# Mutations at the interface of a nanobody with a SinR family protein

The starting nanobody (VHH) met its target, a bacterial SinR family protein, mainly through CDR1 and CDR3. The structures and binding effects described here were all computed, and none was measured.

Target sequence: MAVYIISYDLNKQKNYPALYDAIKSAGTNWCHPMDSTWLVVSSATSSVIRDHIARAMDKDDSLLVCKVAKGDSAWRGLSQQVSDWLKANL

Starting nanobody: EVQLVESGGGLVQAGESLRLSCAASGSTSRIRLVGWYRQPPGKQREGVAAIDSDGKTNYAESVKGRFAISKANAKNTVYLQMNSLRPEDTAVYYCKVWSDVPDYWGQGTQVTVSS

Co-folded model of the target and the binder:
Amino acid sequence: MAVYIISYDLNKQKNYPALYDAIKSAGTNWCHPMDSTWLVVSSATSSVIRDHIARAMDKDDSLLVCKVAKGDSAWRGLSQQVSDWLKANL
Amino acid sequence: EVQLVESGGGLVQAGESLRLSCAASGSTSRIRLVGWYRQPPGKQREGVAAIDSDGKTNYAESVKGRFAISKANAKNTVYLQMNSLRPEDTAVYYCKVWSDVPDYWGQGTQVTVSS
């Protein structure tokens, strides 16, 4: 299991429930700390995760999926719930 | 935590209207999206409508033009105006909050539309 950071830009009005469901189902655990940034825990590769999420996006939308190295992360201005999630998974 | 209180369900005749309310309290700054799902008798829960923090809305095809989702930010309350109700709209309606982590569900409110 690895942690992936996911970031996107949407160019048109979007079906956000469908996009959010796709992101969450790309992994077994998730966190949505900022409007267009998610973290997911997944056994899949970045390309598999990208393709899965892209089904809920338009062709002109942007998507980035990167594997996160554990043990070196820092944050500020996030909720206590997000902070607890990050401590548990990063 | 986020707590959700739903209201406005009931029994109505086909063609009538109802307005559902979902009042959120607690850690409401964590909310990304609020919406409504419904579970018809003997069927799986399905999405109905959603509204984000910017007021952008999304609707299931079956309710477009009849239902309207809106919000009152000062009250942390989201409304679902349901017009031209049909018997197939009969369901338990659930408020859902997508937060940063986790998601939250309301207890559900029954809407029954008789012919």

Numbering runs sequentially along each chain, without an antibody scheme. Nanobody Leu33, Ala50 and Trp98 covered a target helix bearing Tyr16, Pro17 and Tyr20. Nanobody Arg32 and Asp100 hydrogen-bonded to the backbone of the loop around target His32, while Arg30 and Val101 reached the region from target Ser79 to Trp85. Each variant was compared with the parent sequence, meaning the best design at that point.

## The target's His32 loop and flanking helices

The first variant was Arg30Gly/Arg32Lys/Asp52Trp/Val101Arg. Arg30 had contacted target Ser79 and Gln81, Arg32 had bonded to the backbone of target His32 and Pro33, Asp52 had grazed target Tyr16, and Val101 had rested against target Cys31, Gln81, Val82 and Trp85. The combination was computed to be strongly unfavorable, and no reliable binding mode emerged. Placing a charge against the largely nonpolar surface around target Val82 may have contributed, but the mutations could not be separated.

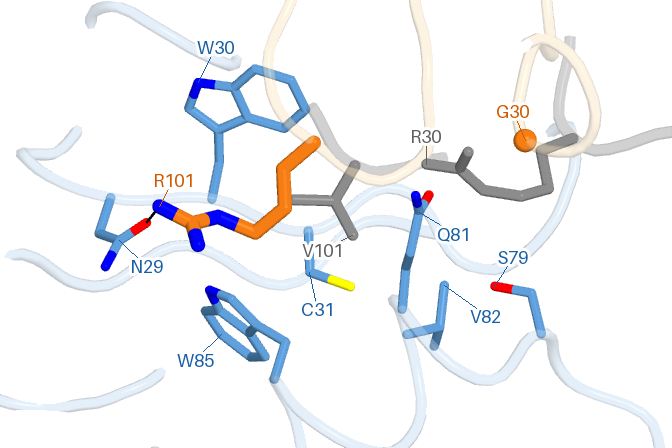
Val101Arg and Arg30Gly near target Cys31, Ser79, Gln81, Val82 and Trp85, with old side chains in gray, new ones in orange and target residues in blue. The close-ups each come from a single predicted structure, whose polar contacts are dashed; the text counts only contacts that most of the models share.

Arg30Asn/Thr57Ser/Asp100Thr again replaced Arg30, along with Thr57, which brushed target Gln13. Asp100 had hydrogen-bonded to target His32, backbone to backbone, and to Ser79, and had touched Val82. The modelled interaction became much weaker, leaving the complex without a dependable structure. Both side chains contacting target Ser79 had changed, which offered a possible explanation.

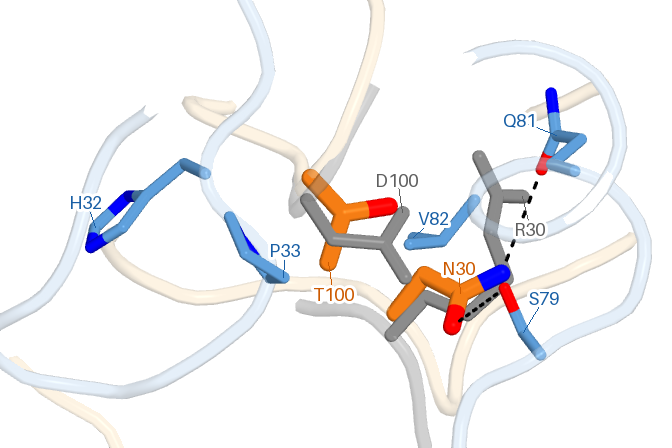
Asp100Thr and Arg30Asn beside target His32, Pro33, Ser79, Gln81 and Val82.

In Ser27Tyr/Asn58Leu/Asp100His/Pro102Val, Asp100 was exchanged together with Asn58, which lay against target Asn15, and with Ser27 and Pro102, which skimmed target Gln81 and Trp30, respectively. This set was predicted to be very harmful, and the nanobody could not be placed with certainty. Histidine may have been too bulky for the aspartate's site, although any of the mutations could have been responsible.

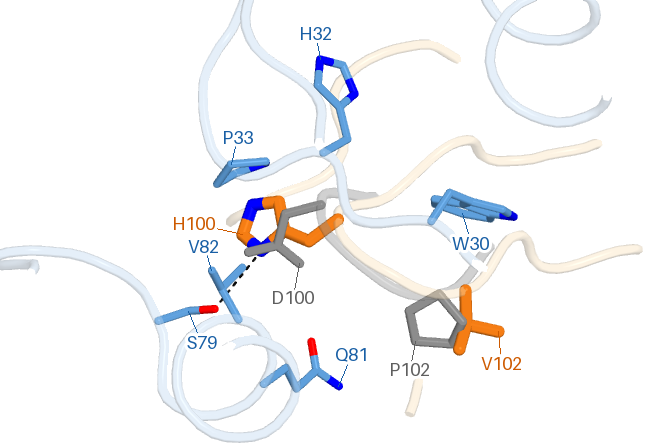
Asp100His and Pro102Val with target Trp30, His32, Ser79 and Val82.

Leu33Ile altered only the CDR1 residue seated against target Tyr16, Pro17 and Tyr20. The modelled interaction weakened sharply, with no trustworthy arrangement of the two chains. Isoleucine matches leucine in size and hydrophobicity but branches closer to the backbone, so the site appeared to be sensitive to shape.

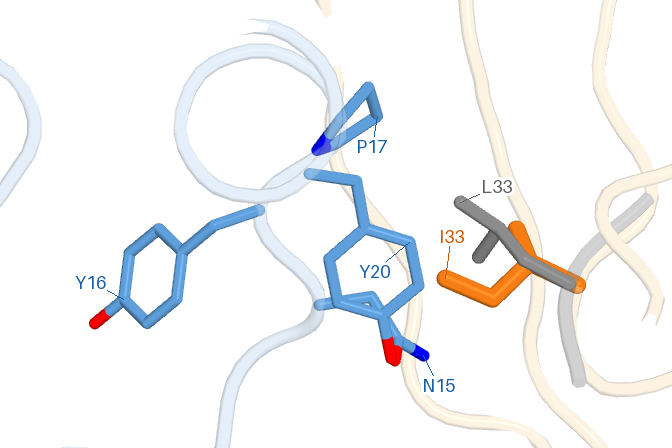
Leu33Ile facing target Tyr16, Pro17 and Tyr20.

Arg32Leu replaced the CDR1 arginine that leaned on target His32 and hydrogen-bonded to the backbone of His32 and Pro33. It was computed to be highly unfavorable, and the binding mode became uncertain. Arginine can donate hydrogen bonds to backbone carbonyls at some distance, and the loss of that reach and polarity was the likely cause.

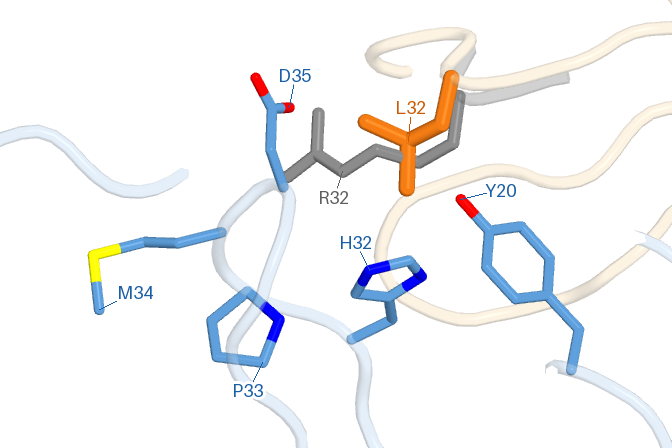
Arg32Leu next to target Tyr20, His32, Pro33, Met34 and Asp35.

## The rim, from target Lys14 to Gln81

Thr28Ile/Asp54Asn/Pro102Ala involved peripheral residues: Thr28 and Asp54 had no persistent target contact, and Pro102 only skimmed target Trp30. The modelled interaction grew stronger, and this variant became the parent sequence. Ile28 stayed clear of the target, Asn54 grazed target Asp35, and Ala102 remained marginal. Nanobody Ser29 gained hydrogen bonds to target Ser79 and Gln81, while Arg30 let go of Gln81. A small loop adjustment or the removal of a negative charge near target Asp35 might have helped, but no mutation could be credited alone.

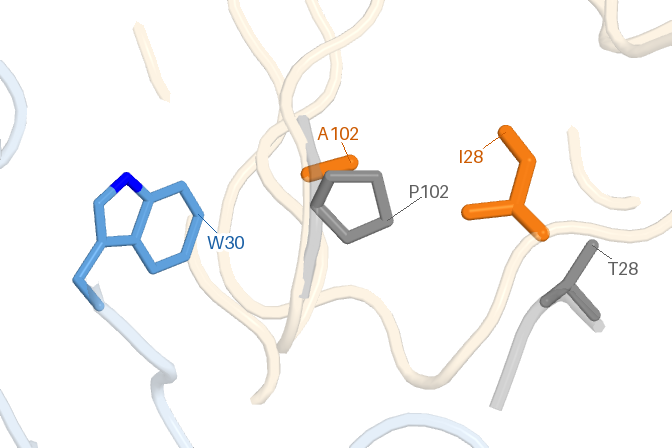
Pro102Ala and Thr28Ile, shown with target Trp30.

Ser53Gly/Asn58Leu/Asp100Ser came next. Ser53 had lightly touched target Asp35, Asn58 had contacted target Asn15 and bonded to the Lys14 backbone, and Asp100 had engaged target His32, Ser79 and Val82. Together the mutations were predicted to be harmful. Gly53 made no lasting contact, Leu58 retained only Asn15, and Ser100 held His32 but neither Ser79 nor Val82. Nanobody Arg30 also left target Gly77 and Leu78, and Ser27 took over the bond to target Gln81 from Ser29. These scattered losses probably added up.

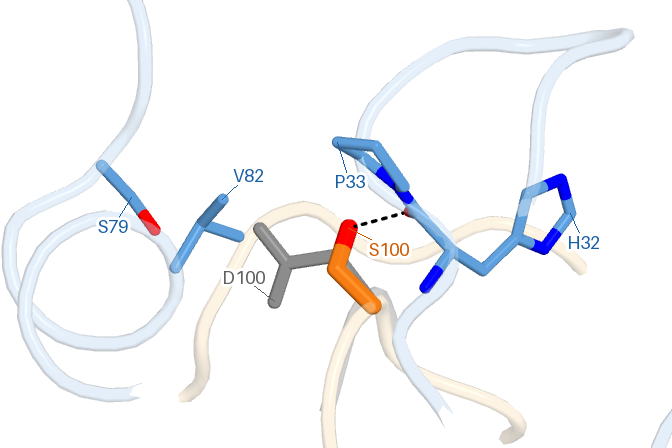
Asp100Ser among target His32, Pro33, Ser79 and Val82.

Lys56Asp reversed the charge of a CDR2 residue that just reached target Gln13. The mutation was predicted to be harmless but of no clear benefit, and it was not kept. Asp56 only brushed target Lys14, apparently too loosely for the opposite charges to matter.

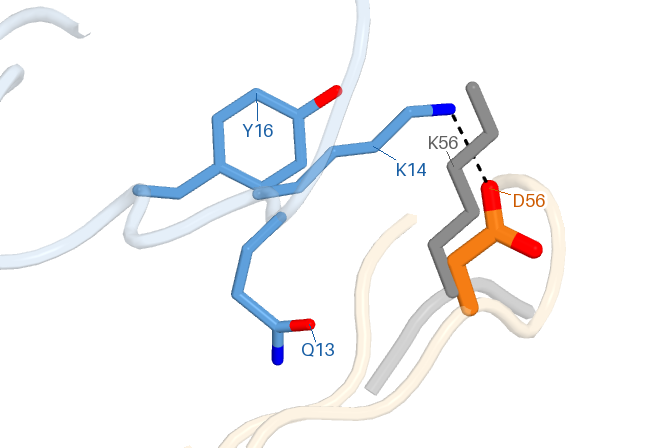
Lys56Asp near target Gln13, Lys14 and Tyr16.

Ser29Gln lengthened the CDR1 side chain that hydrogen-bonded to target Ser79 and Gln81 and nestled against the latter. A weaker modelled interaction resulted. Gln29 lay against Ser79 but formed neither bond, which suggested that the short serine better matched the spacing in this parent sequence.

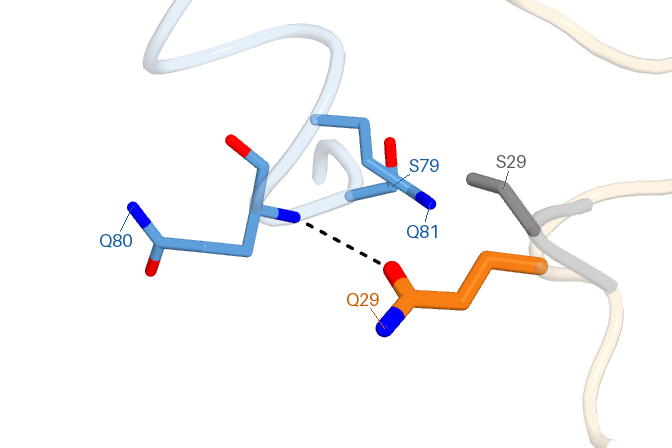
Ser29Gln beside target Ser79, Gln80 and Gln81.

## The target's Tyr16 helix and the surface under CDR3

Asp52Glu/Lys56Asp/Asn58Asp/Val101Met changed CDR2 and CDR3 together. Asp52 and Lys56 had grazed target Tyr16 and Gln13, respectively, Asn58 had contacted target Lys14 and Asn15, and Val101 now touched target Gln81 and Val82. The combination was computed to be favorable and was carried forward as the parent sequence.

Glu52 lay against target Tyr16 and hydrogen-bonded to Tyr20, despite approaching the like charge of Asp35. Asp56 formed a salt bridge with target Lys14 and a hydrogen bond with Tyr16, whereas Asp58 made only slight contact. Met101 spanned target Cys31, Gln81, Val82 and Trp85. The longer Glu52 and Met101 plausibly filled the interface better, though neither was tested alone. Since Lys56Asp had been neutral by itself, its new contacts seemed to depend on the accompanying mutations.

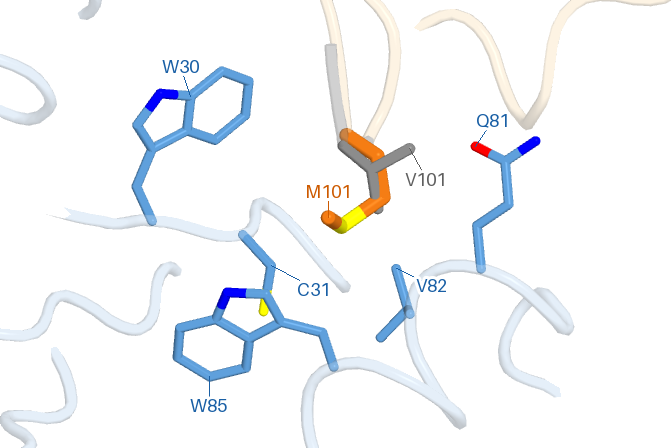
Val101Met against target Trp30, Cys31, Gln81, Val82 and Trp85.

Asp103Ile substituted a hydrophobic side chain for the CDR3 aspartate that formed a salt bridge with target Lys24. It was predicted to be helpful and joined the parent sequence. Ile103 rested on target Lys24 and Trp30. Elsewhere, nanobody Lys96 gained a salt bridge with target Asp21, Trp98 traded target Pro17 for Asp21, and Asn54 bonded to target Tyr16. Exposed salt bridges compete with water, so covering the indole and the lysine's aliphatic stem may have been worth more. Removing the aspartate may also have freed Lys96 to pair with the target.

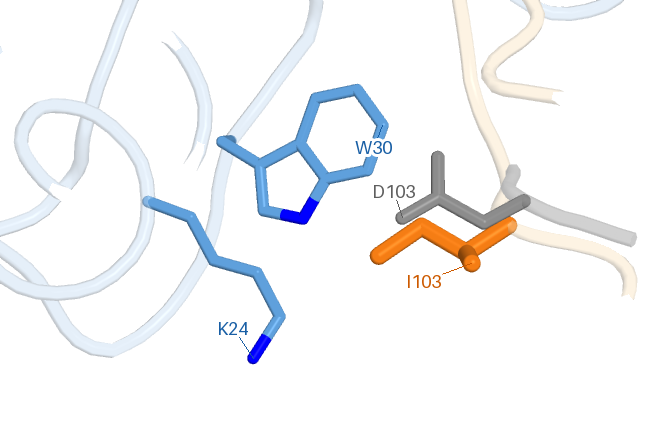
Asp103Ile with target Lys24 and Trp30.

Leu33Phe introduced an aromatic ring where leucine met target Tyr16, Pro17 and Tyr20. The modelled interaction was far weaker. Phe33 touched the same residues, but nanobody Arg32, Ala50 and Asn54 lost their respective contacts with target Tyr20, Pro17 and Tyr16. The larger ring probably held its neighbors away from the helix. As with isoleucine, hydrophobicity seemed insufficient without leucine's shape.

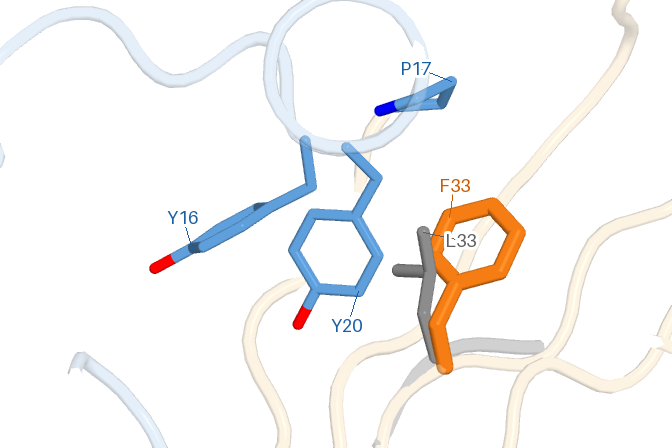
Leu33Phe facing target Tyr16, Pro17 and Tyr20.

## The target's Ser79 loop and adjoining contacts

Asp100Ser was then made alone, at the residue linking target His32, Ser79 and Val82. It was computed to be unfavorable. Ser100 kept the backbone pairing and added a bond to the His32 backbone, but lost Ser79 and Val82. Nanobody Ser29 also released target Ser79, and Arg30 released Gly77 and Leu78. The aspartate thus appeared to help hold CDR1 against this loop, consistent with the poor predictions for every variant that replaced it.

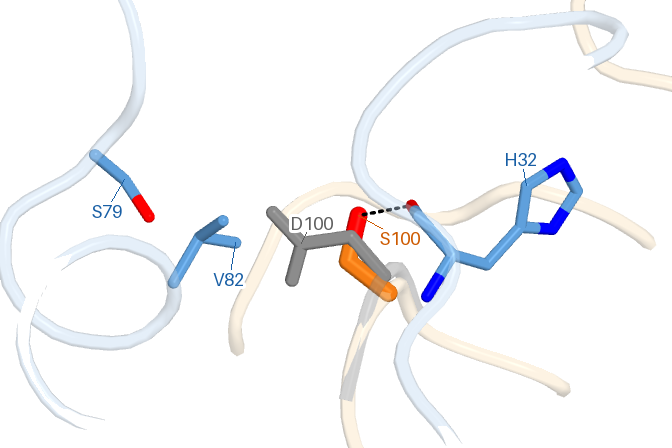
Asp100Ser near target His32, Ser79 and Val82.

Arg32Gly/Ser99Ala/Asp100Asn changed Asp100 along with Ser99, which skimmed target Trp30 and His32. Arg32 by now touched target Tyr20, His32 and Met34, bonded to the His32 and Pro33 backbone, and formed a salt bridge with Asp35. The variant was predicted to be severely harmful and yielded no credible complex. Glycine could supply none of those side-chain contacts, a likely cause given Arg32Leu, although the other mutations may have contributed.

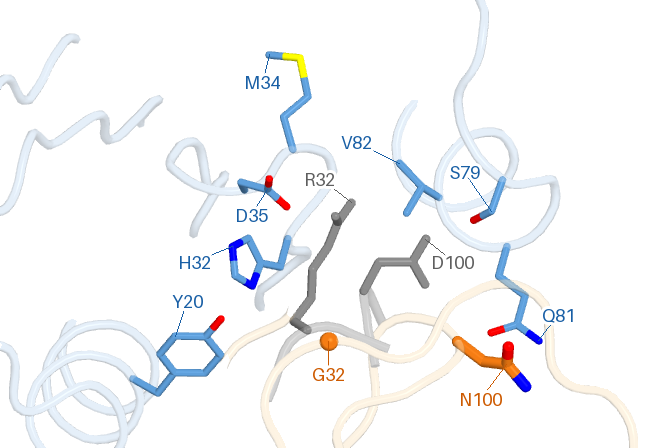
Arg32Gly and Asp100Asn, laid onto the parent sequence's pose, with target Tyr20, His32, Met34, Asp35, Ser79 and Val82.

Arg30Ser/Glu52Asp/Asn54Ser/Asp56Glu affected both ends of the interface. Arg30 had contacted target Gly77, Leu78 and Ser79. Glu52, Asn54 and Asp56 had surrounded target Tyr16, with Glu52 also bonded to Tyr20 and Asp56 paired with Lys14. The modelled interaction fell off markedly. Ser30 and Ser54 had no stable contacts, Asp52 bonded to Tyr16 instead of Tyr20, and Glu56 lost the salt bridge. Nanobody Ser29 also lost its bond to target Ser79. Both acidic positions kept their charge, so side-chain length may have mattered, but the loss of Arg30 confounded that reading.

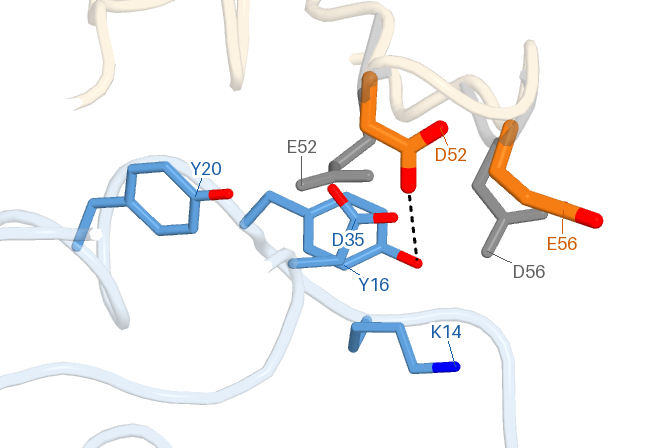
Glu52Asp and Asp56Glu among target Lys14, Tyr16, Tyr20 and Asp35.

Ser29Gln was repeated in the current parent sequence, where the serine bonded only to target Ser79. The modelled interaction was essentially unchanged, and the mutation was not adopted. Gln29 merely brushed Ser79, and nanobody Trp98 lost contact with target Asp21. The serine no longer held target Gln81, so there was presumably less to lose than before.

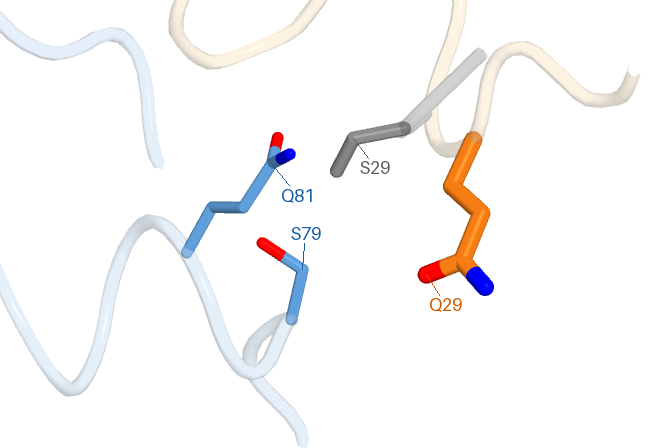
Ser29Gln beside target Ser79 and Gln81.

## The resulting interface

The best design carried Thr28Ile/Asp52Glu/Asp54Asn/Lys56Asp/Asn58Asp/Val101Met/Pro102Ala/Asp103Ile. Its modelled interaction was much stronger than that of the starting nanobody, and its interface was predicted with confidence.

Final nanobody: EVQLVESGGGLVQAGESLRLSCAASGSISRIRLVGWYRQPPGKQREGVAAIESNGDTDYAESVKGRFAISKANAKNTVYLQMNSLRPEDTAVYYCKVWSDMAIYWGQGTQVTVSS

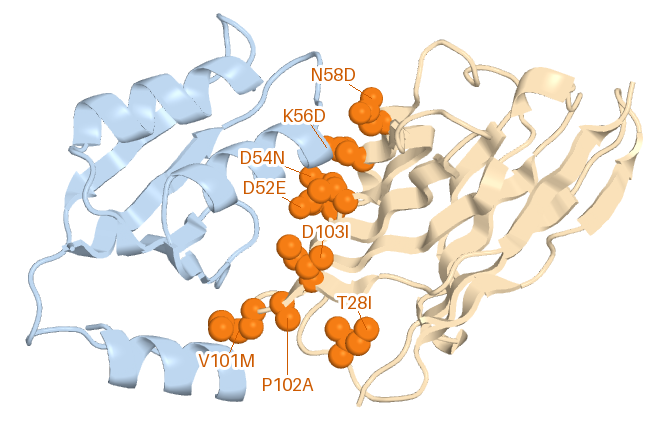
The whole final complex, with the target in pale blue, the nanobody in pale orange and side chains that differ from the start as orange spheres.

The predictions favored a nanobody with arginine at position 32 to bond to the target's His32 loop, leucine at 33 to fit the Tyr16 helix, and aspartate at 100 to link target His32 and Ser79. They also favored isoleucine over aspartate at 103, against target Lys24 and Trp30. The neighboring nanobody Trp98 contacted the target extensively but was never varied.

With support only from combined mutations, the predictions favored Arg30 at the target's Ser79 loop, Met101 against target Val82 and Trp85, and Glu52, Asn54 and Asp56 around target Tyr16. Serine at 29 mattered only while it also engaged target Gln81. The changes to avoid were added bulk or branching near the backbone at 33, loss of the long basic side chain at 32, and replacement of the aspartate at 100.